The target is a nuclear transport factor 2 family protein from Formosa. The site lies mainly along the helical stretch near its C-terminus, where aromatic and aliphatic side chains sit among charged ones.

Target sequence: MKKLLFVAFSLTIMLSCKEPVKQYTTSSPEIETIKTLHKYFEDNNYDALTELYAEDAKIYENSFESKSASDVIKEGKEGRELIADYTFEGGVKCEMIINDAGEKWVNSWAHWKGTLKGGEKVIEVPIISRFLFEDGKIVKEYSYWDNLPSYIAFDEMASKKLENLEETLEEDK

The starting design, a 77-residue minibinder: SPPTREEKLAAVAELKVLIANFKRMIRYRAGEAAVEELGFPLTEAEKKDPTTVAKKTSAQSKATPKRIAELLKRYLQ

In silico complex, binder last:
Amino acid sequence: MKKLLFVAFSLTIMLSCKEPVKQYTTSSPEIETIKTLHKYFEDNNYDALTELYAEDAKIYENSFESKSASDVIKEGKEGRELIADYTFEGGVKCEMIINDAGEKWVNSWAHWKGTLKGGEKVIEVPIISRFLFEDGKIVKEYSYWDNLPSYIAFDEMASKKLENLEETLEEDK
Amino acid sequence: SPPTREEKLAAVAELKVLIANFKRMIRYRAGEAAVEELGFPLTEAEKKDPTTVAKKTSAQSKATPKRIAELLKRYLQ
Repeated sequence: MKKLLFVAFSLTIMLSCKEPVKQYTTSSPEIETIKTLHKYFEDNNYDALTELYAEDAKIYENSFESKSASDVIKEGKEGRELIADYTFEGGVKCEMIINDAGEKWVNSWAHWKGTLKGGEKVIEVPIISRFLFEDGKIVKEYSYWDNLPSYIAFDEMASKKLENLEETLEEDK
Repeated sequence: SPPTREEKLAAVAELKVLIANFKRMIRYRAGEAAVEELGFPLTEAEKKDPTTVAKKTSAQSKATPKRIAELLKRYLQ
């Protein structure tokens, strides 16, 4: 009787033995979601972007103040009107970390490369982002990049367009 | 209806101010040496008193790419 209980207890302990939870990975469904997010941006598939975010997701872009996913997507649509073409060159590098609180965070590094309509200067912008996932949806995003390269290209494009407008006014005198 | 000549002239005047302020913001962000490499040199007055550039940039920080693009889109067909 005591030996049978000991064997049954020992088998229960051995069946409960698990490997440690992996806290760092470069392969996960959440990472694939972030790669899909970048693909949707490249393809101008803004309707599909909303499906990747939780309804109340908070997105911080170069800011301490958050925006909703719908606001970020709307701003992306508006900004795309100024862009002739772009890509995330070389694909998007991702990693996932599960922190001590059990939260799943995907970190990403992107290389945005493009041109403005009416401009010739190639713009290259490194972008670093973090995404918090809950139930397969993005609930929080932090995205940071340097606006200076795009501002310089925008200034050149806007200055050329102003000159053209001034020329049409001189010709219409 | 298409914009009148008077409306275009007003837009040009506003765009000149907005683009000049945007250039000053770029110069402030990039620093003097980087600005010279990028083709946006400071004027002699700005070199002697950098606080004038910072004050104008702060007061004119509302000169955004969005406003400039809106005016250009409206009046440049």

All structures and binding outcomes here come from computation, not measurement.

Initially, binder helix 1 runs along the target from L169 to D146, mixing hydrophobic contacts with salt bridges. Binder helix 3 meets target F154, A158 and K161, and reaches across to target E81 and L82. Each candidate is made from, and compared with, the best design so far, the incumbent.

## Candidate 1: K23L

K23L, in helix 1, is predicted to impair binding. The lysine forms a salt bridge with target D155 and a hydrogen bond to target S159. Leucine can do neither, which probably explains the loss, although the variant cannot be placed reliably. The starting design stays.

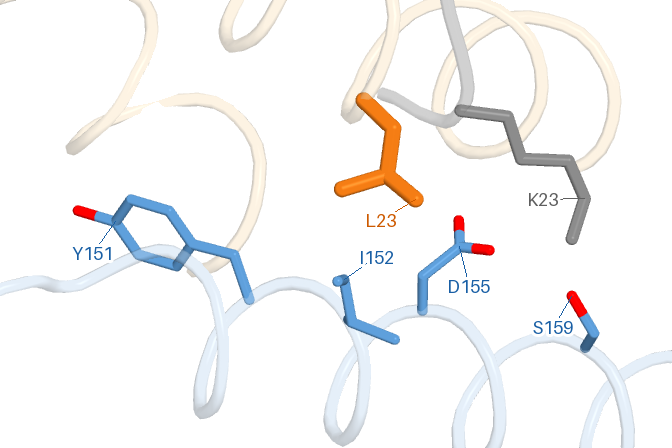
K23L near target D155 and S159, with the old side chain gray, the new one orange and target residues blue. These views use one predicted model apiece and draw its polar contacts as dashes; only those that persist from model to model count as bonds in the text.

## Candidate 2: I68Y

With I68Y, computed binding goes down sharply. The isoleucine, in helix 3, rests against target F154. A larger, more polar tyrosine may not fit there, but the new binding geometry is too uncertain to tell. Isoleucine is retained.

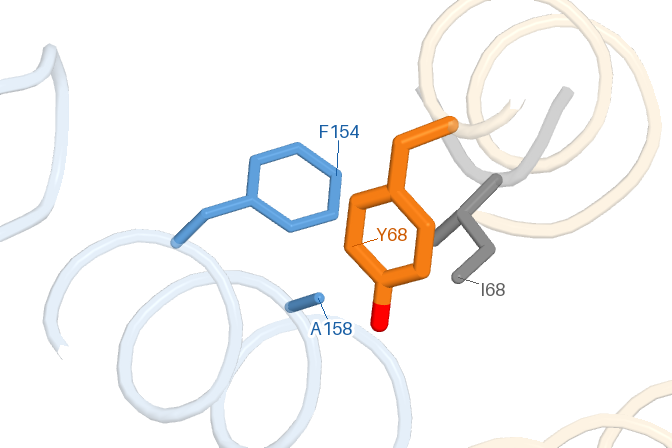
I68Y, overlaid on the earlier pose, beside target F154 and A158.

## Candidate 3: R5W, V12Y, P65S, L76Y

Together, R5W, V12Y, P65S and L76Y score far below the incumbent and are dropped. Beforehand, binder R5 holds target L169, V12 nestles among target L162, L165 and E166, P65 grazes target Y151 and F154, and L76 leans on target K161. The new aromatic rings could crowd the interface, but no dependable pose emerges and no single replacement can be blamed.

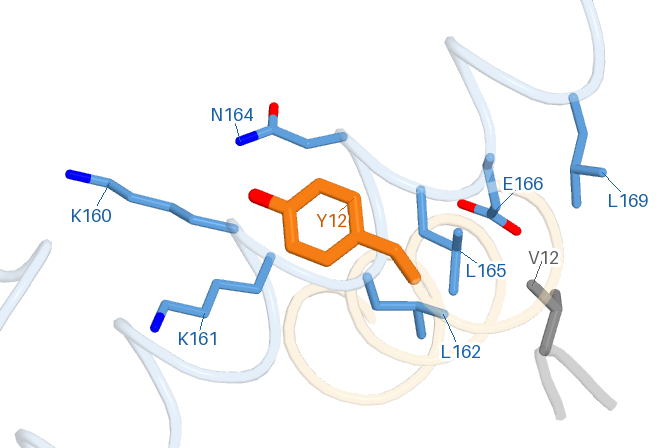
V12Y, overlaid on the earlier pose, with target L162, L165 and E166.

## Candidate 4: L76A

The modelled interface improves greatly with L76A, which is carried forward. In the binder's C-terminal loop, leucine lies against target K161, whereas alanine meets target L165. The smaller side chain plausibly lets this end settle more comfortably against the target helix.

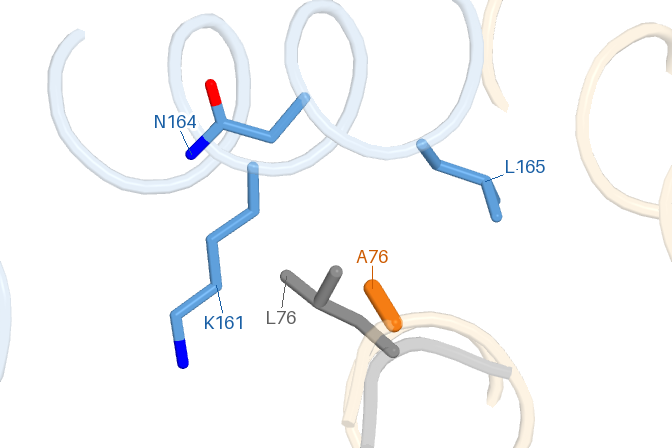
L76A beside target K161 and L165.

## Candidate 5: K16R

K16R leaves computed binding about level and is not adopted. Either side chain reaches from helix 1 to form a salt bridge with target E166, suggesting that the charge matters more than the group carrying it.

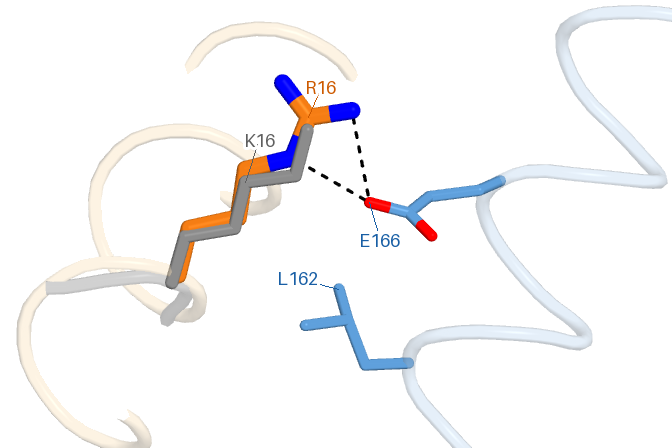
K16R with target L162 and E166.

## Candidate 6: L72K

L72K is predicted to impair binding severely. The helix 3 leucine sits against target A158 and K161, while lysine only brushes target L82. The binder shifts, gaining a salt bridge from its K8 to target D172 but losing contacts with target Y151, S159 and E166. A charge seems poorly suited to this packing role, and leucine stays.

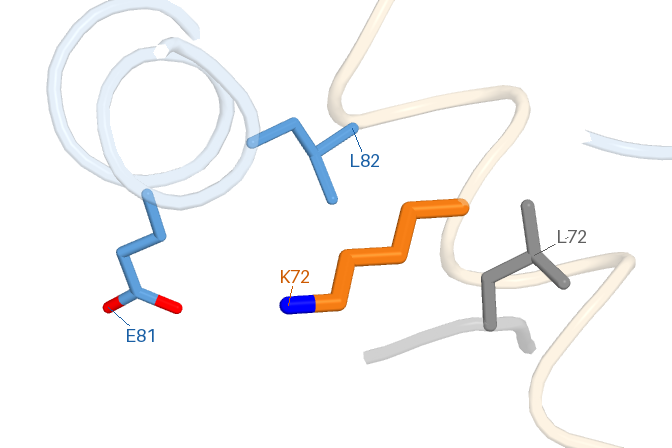
L72K near target E81 and L82, with the old binder overlaid on the new pose.

## Candidate 7: P65K

Computed binding goes up with P65K, making it the incumbent. Proline contacts target F154, whereas lysine spans both that ring and target Y151. Its long aliphatic stem suits aromatic surfaces, and removing a proline may also regularize helix 3. Binder S61 gains contact with target Y151, although binder M25, L38 and F40 lose contacts and binder K62 approaches the like-charged target K67.

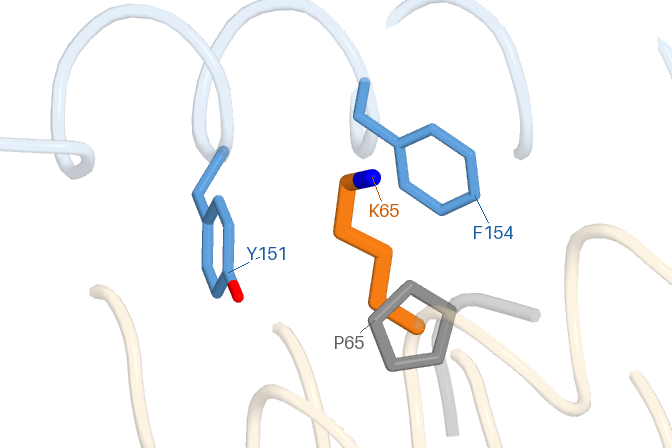
P65K beside target Y151 and F154.

## Candidate 8: A34P, T52V, S58D, S61T

The combination of A34P, T52V, S58D and S61T scores above the incumbent, and all four are kept. Only position 61 touches the target consistently, meeting target Y151 as either serine or threonine; position 34 lies in a loop, and 52 and 58 in helix 3. Binder K55 gains a salt bridge to target E65, while binder R29 trades a hydrogen bond to target N147 for contact with target Y151. The benefit may be partly indirect and cannot be assigned to one replacement.

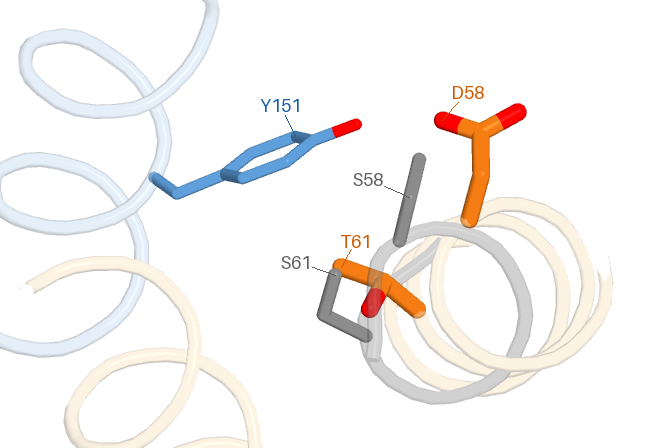
S61T and S58D with target Y151.

## Candidate 9: K23Q, I26K, K62W, L72K

Under K23Q, I26K, K62W and L72K, the modelled interface deteriorates badly, so the incumbent stands. Binder Q23 hydrogen-bonds to target D155, and K26 takes over the salt bridge. Binder W62 meets target E75 and E78 in place of the like-charge pairing, while K72 reaches target M157, K161 and the K117 backbone. However, binder K65 and A69 lose aromatic contacts, and K73 loses its bridge to target E81. L72K is the natural suspect given its earlier result, though the others may contribute.

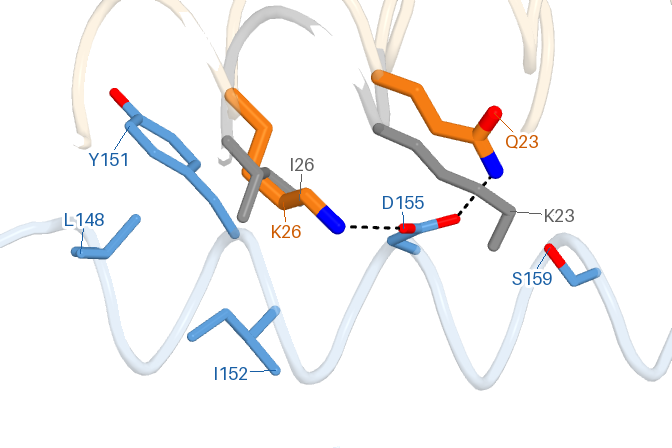
I26K and K23Q among target Y151, I152, D155 and S159.

## Candidate 10: A76T

A76T scores about even with the incumbent. Threonine touches target L165 just as alanine does, so there appears to be room for a small branched side chain. Alanine remains.

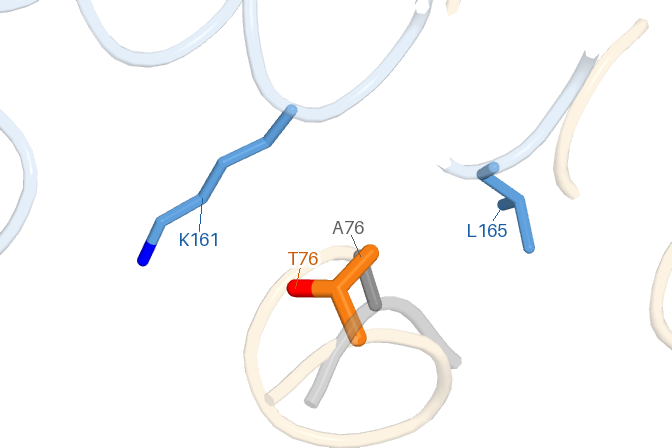
A76T near target K161 and L165.

## Candidate 11: K23N, R29Q, K55A, T61F

Computed binding hardly moves with K23N, R29Q, K55A and T61F, and none is kept. The salt bridges to target D155, D146 and E65 all disappear. Still, binder N23 hydrogen-bonds to target D155, Q29 keeps contact with target L148, and F61 stays on target Y151. Either those bridges are dispensable or other changes, such as binder I26 reaching target L148, compensate.

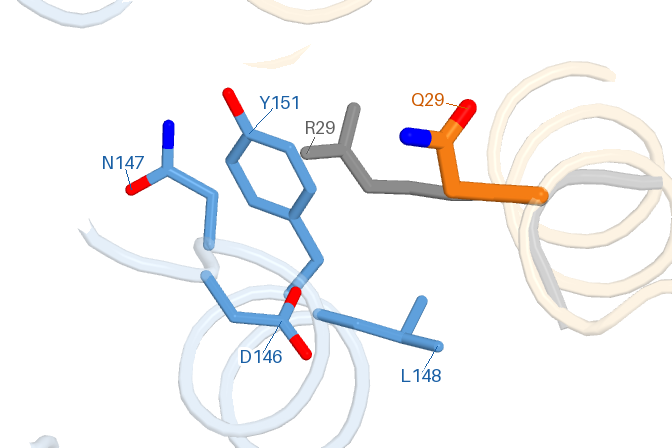
R29Q with target D146, L148 and Y151.

## Candidate 12: K23R

K23R is predicted to make little difference, and lysine stays. Arginine preserves both the salt bridge to target D155 and the hydrogen bond to target S159. Alongside the leucine and asparagine results, this suggests that position 23 needs to offer the aspartate a polar partner.

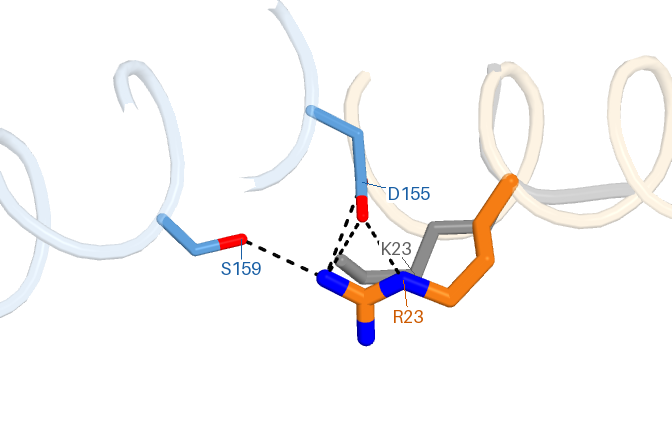
K23R beside target D155 and S159.

## Candidate 13: I26V

The modelled interface holds steady with I26V, in helix 1. Valine no longer reaches target D155 but keeps target Y151 and I152, and binder A30 picks up target L148. The hydrophobic contacts are probably the ones that count. The incumbent is unchanged.

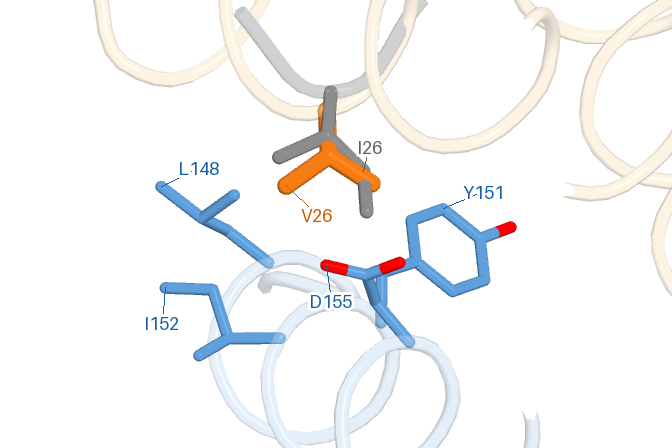
I26V among target L148, Y151, I152 and D155.

## Candidate 14: R5H

R5H scores roughly level and is not taken up. At the start of helix 1, histidine still lies on target L169, but lacks arginine's hydrogen bond to that residue's backbone and its contact with target K173. These peripheral extras seem to add little.

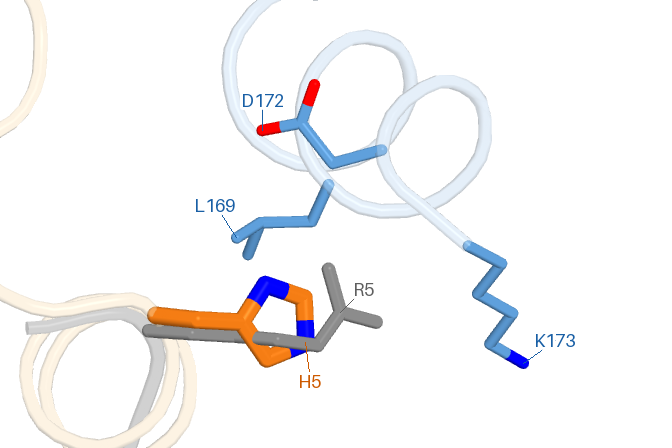
R5H near target L169, D172 and K173.

## Candidate 15: T61I

With T61I, computed binding is essentially unchanged, so threonine remains. Both contact target Y151, suggesting that the hydroxyl is unnecessary. Nearby, binder R29 leaves that ring while binder A30 gains target L148.

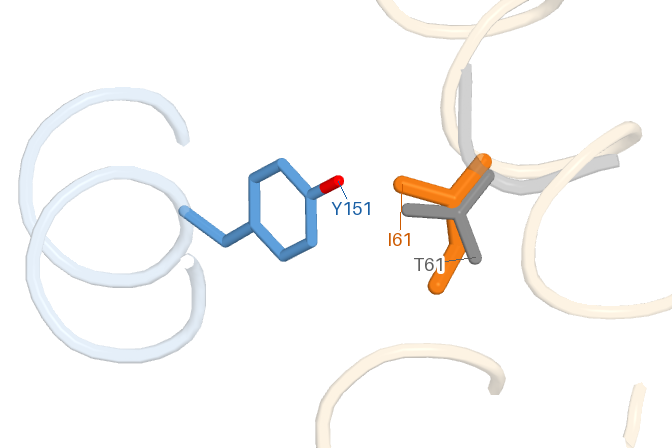
T61I beside target Y151.

## Candidate 16: K8A, K16R, F22V, K23M

K8A, K16R, F22V and K23M, all in helix 1, are jointly predicted to impair binding and are discarded. Binder A8 and R16 keep their partners, target L169 and E166. Valine, however, loses phenylalanine's contacts with target Y151 and F154, and methionine merely skims target D155, without lysine's polar bonds. Either loss could explain the decline.

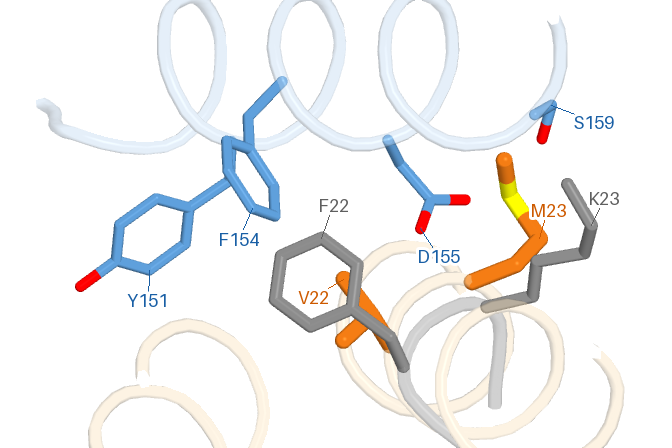
F22V and K23M with target Y151, F154, D155 and S159.

## Candidate 17: K16E, F22L, K23R, A76L

Computed binding goes down with K16E, F22L, K23R and A76L, leaving the incumbent in place. Binder E16 faces target E166 with like charge instead of a salt bridge, and L22 loses target Y151. Binder R23 keeps lysine's contacts, while L76, touching target K161 and L165, restores bulk that was disfavored earlier. K23R is neutral alone, so suspicion falls on the other three, which cannot be separated here.

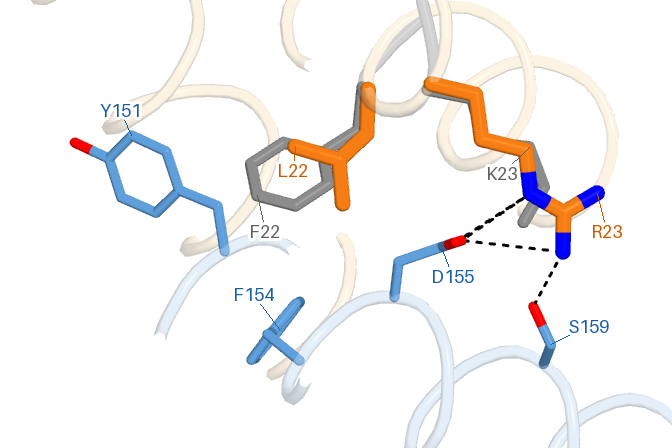
F22L and K23R with target Y151, F154, D155 and S159.

## What the predictions favor

The best design is candidate 8, which scores far above the start and carries A34P, T52V, S58D, S61T, P65K and L76A in a confidently modelled interface.

Its sequence: SPPTREEKLAAVAELKVLIANFKRMIRYRAGEAPVEELGFPLTEAEKKDPTVVAKKTDAQTKATKKRIAELLKRYAQ

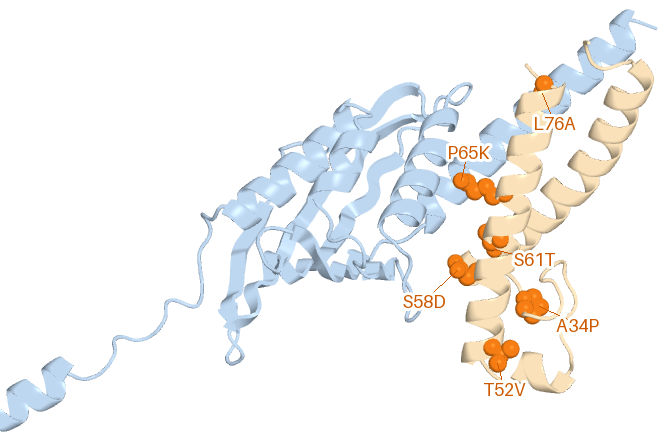
The final complex, with the target pale blue, the binder pale orange and side chains that differ from the start as orange spheres.

The predictions favor a binder that covers target Y151 and F154 from two helices. Helix 1 supplies phenylalanine at 22 and isoleucine or valine at 26. Helix 3 supplies lysine rather than proline at 65, isoleucine at 68, and a fairly tolerant position 61. Farther along, binder L9, V12, L15, I19 and L72 provide aliphatic cover from target A158 to L169, and binder position 76 does best with a small residue against target L165.

Among polar contacts, the models favor a hydrogen-bond donor at binder position 23 for target D155, and probably a positive charge at 16 for target E166. They disfavor leucine at 23 or 76, tyrosine at 68 and lysine at 72. Shrinking binder F22 or making position 16 acidic also looks unwise, though that evidence comes only from combined replacements.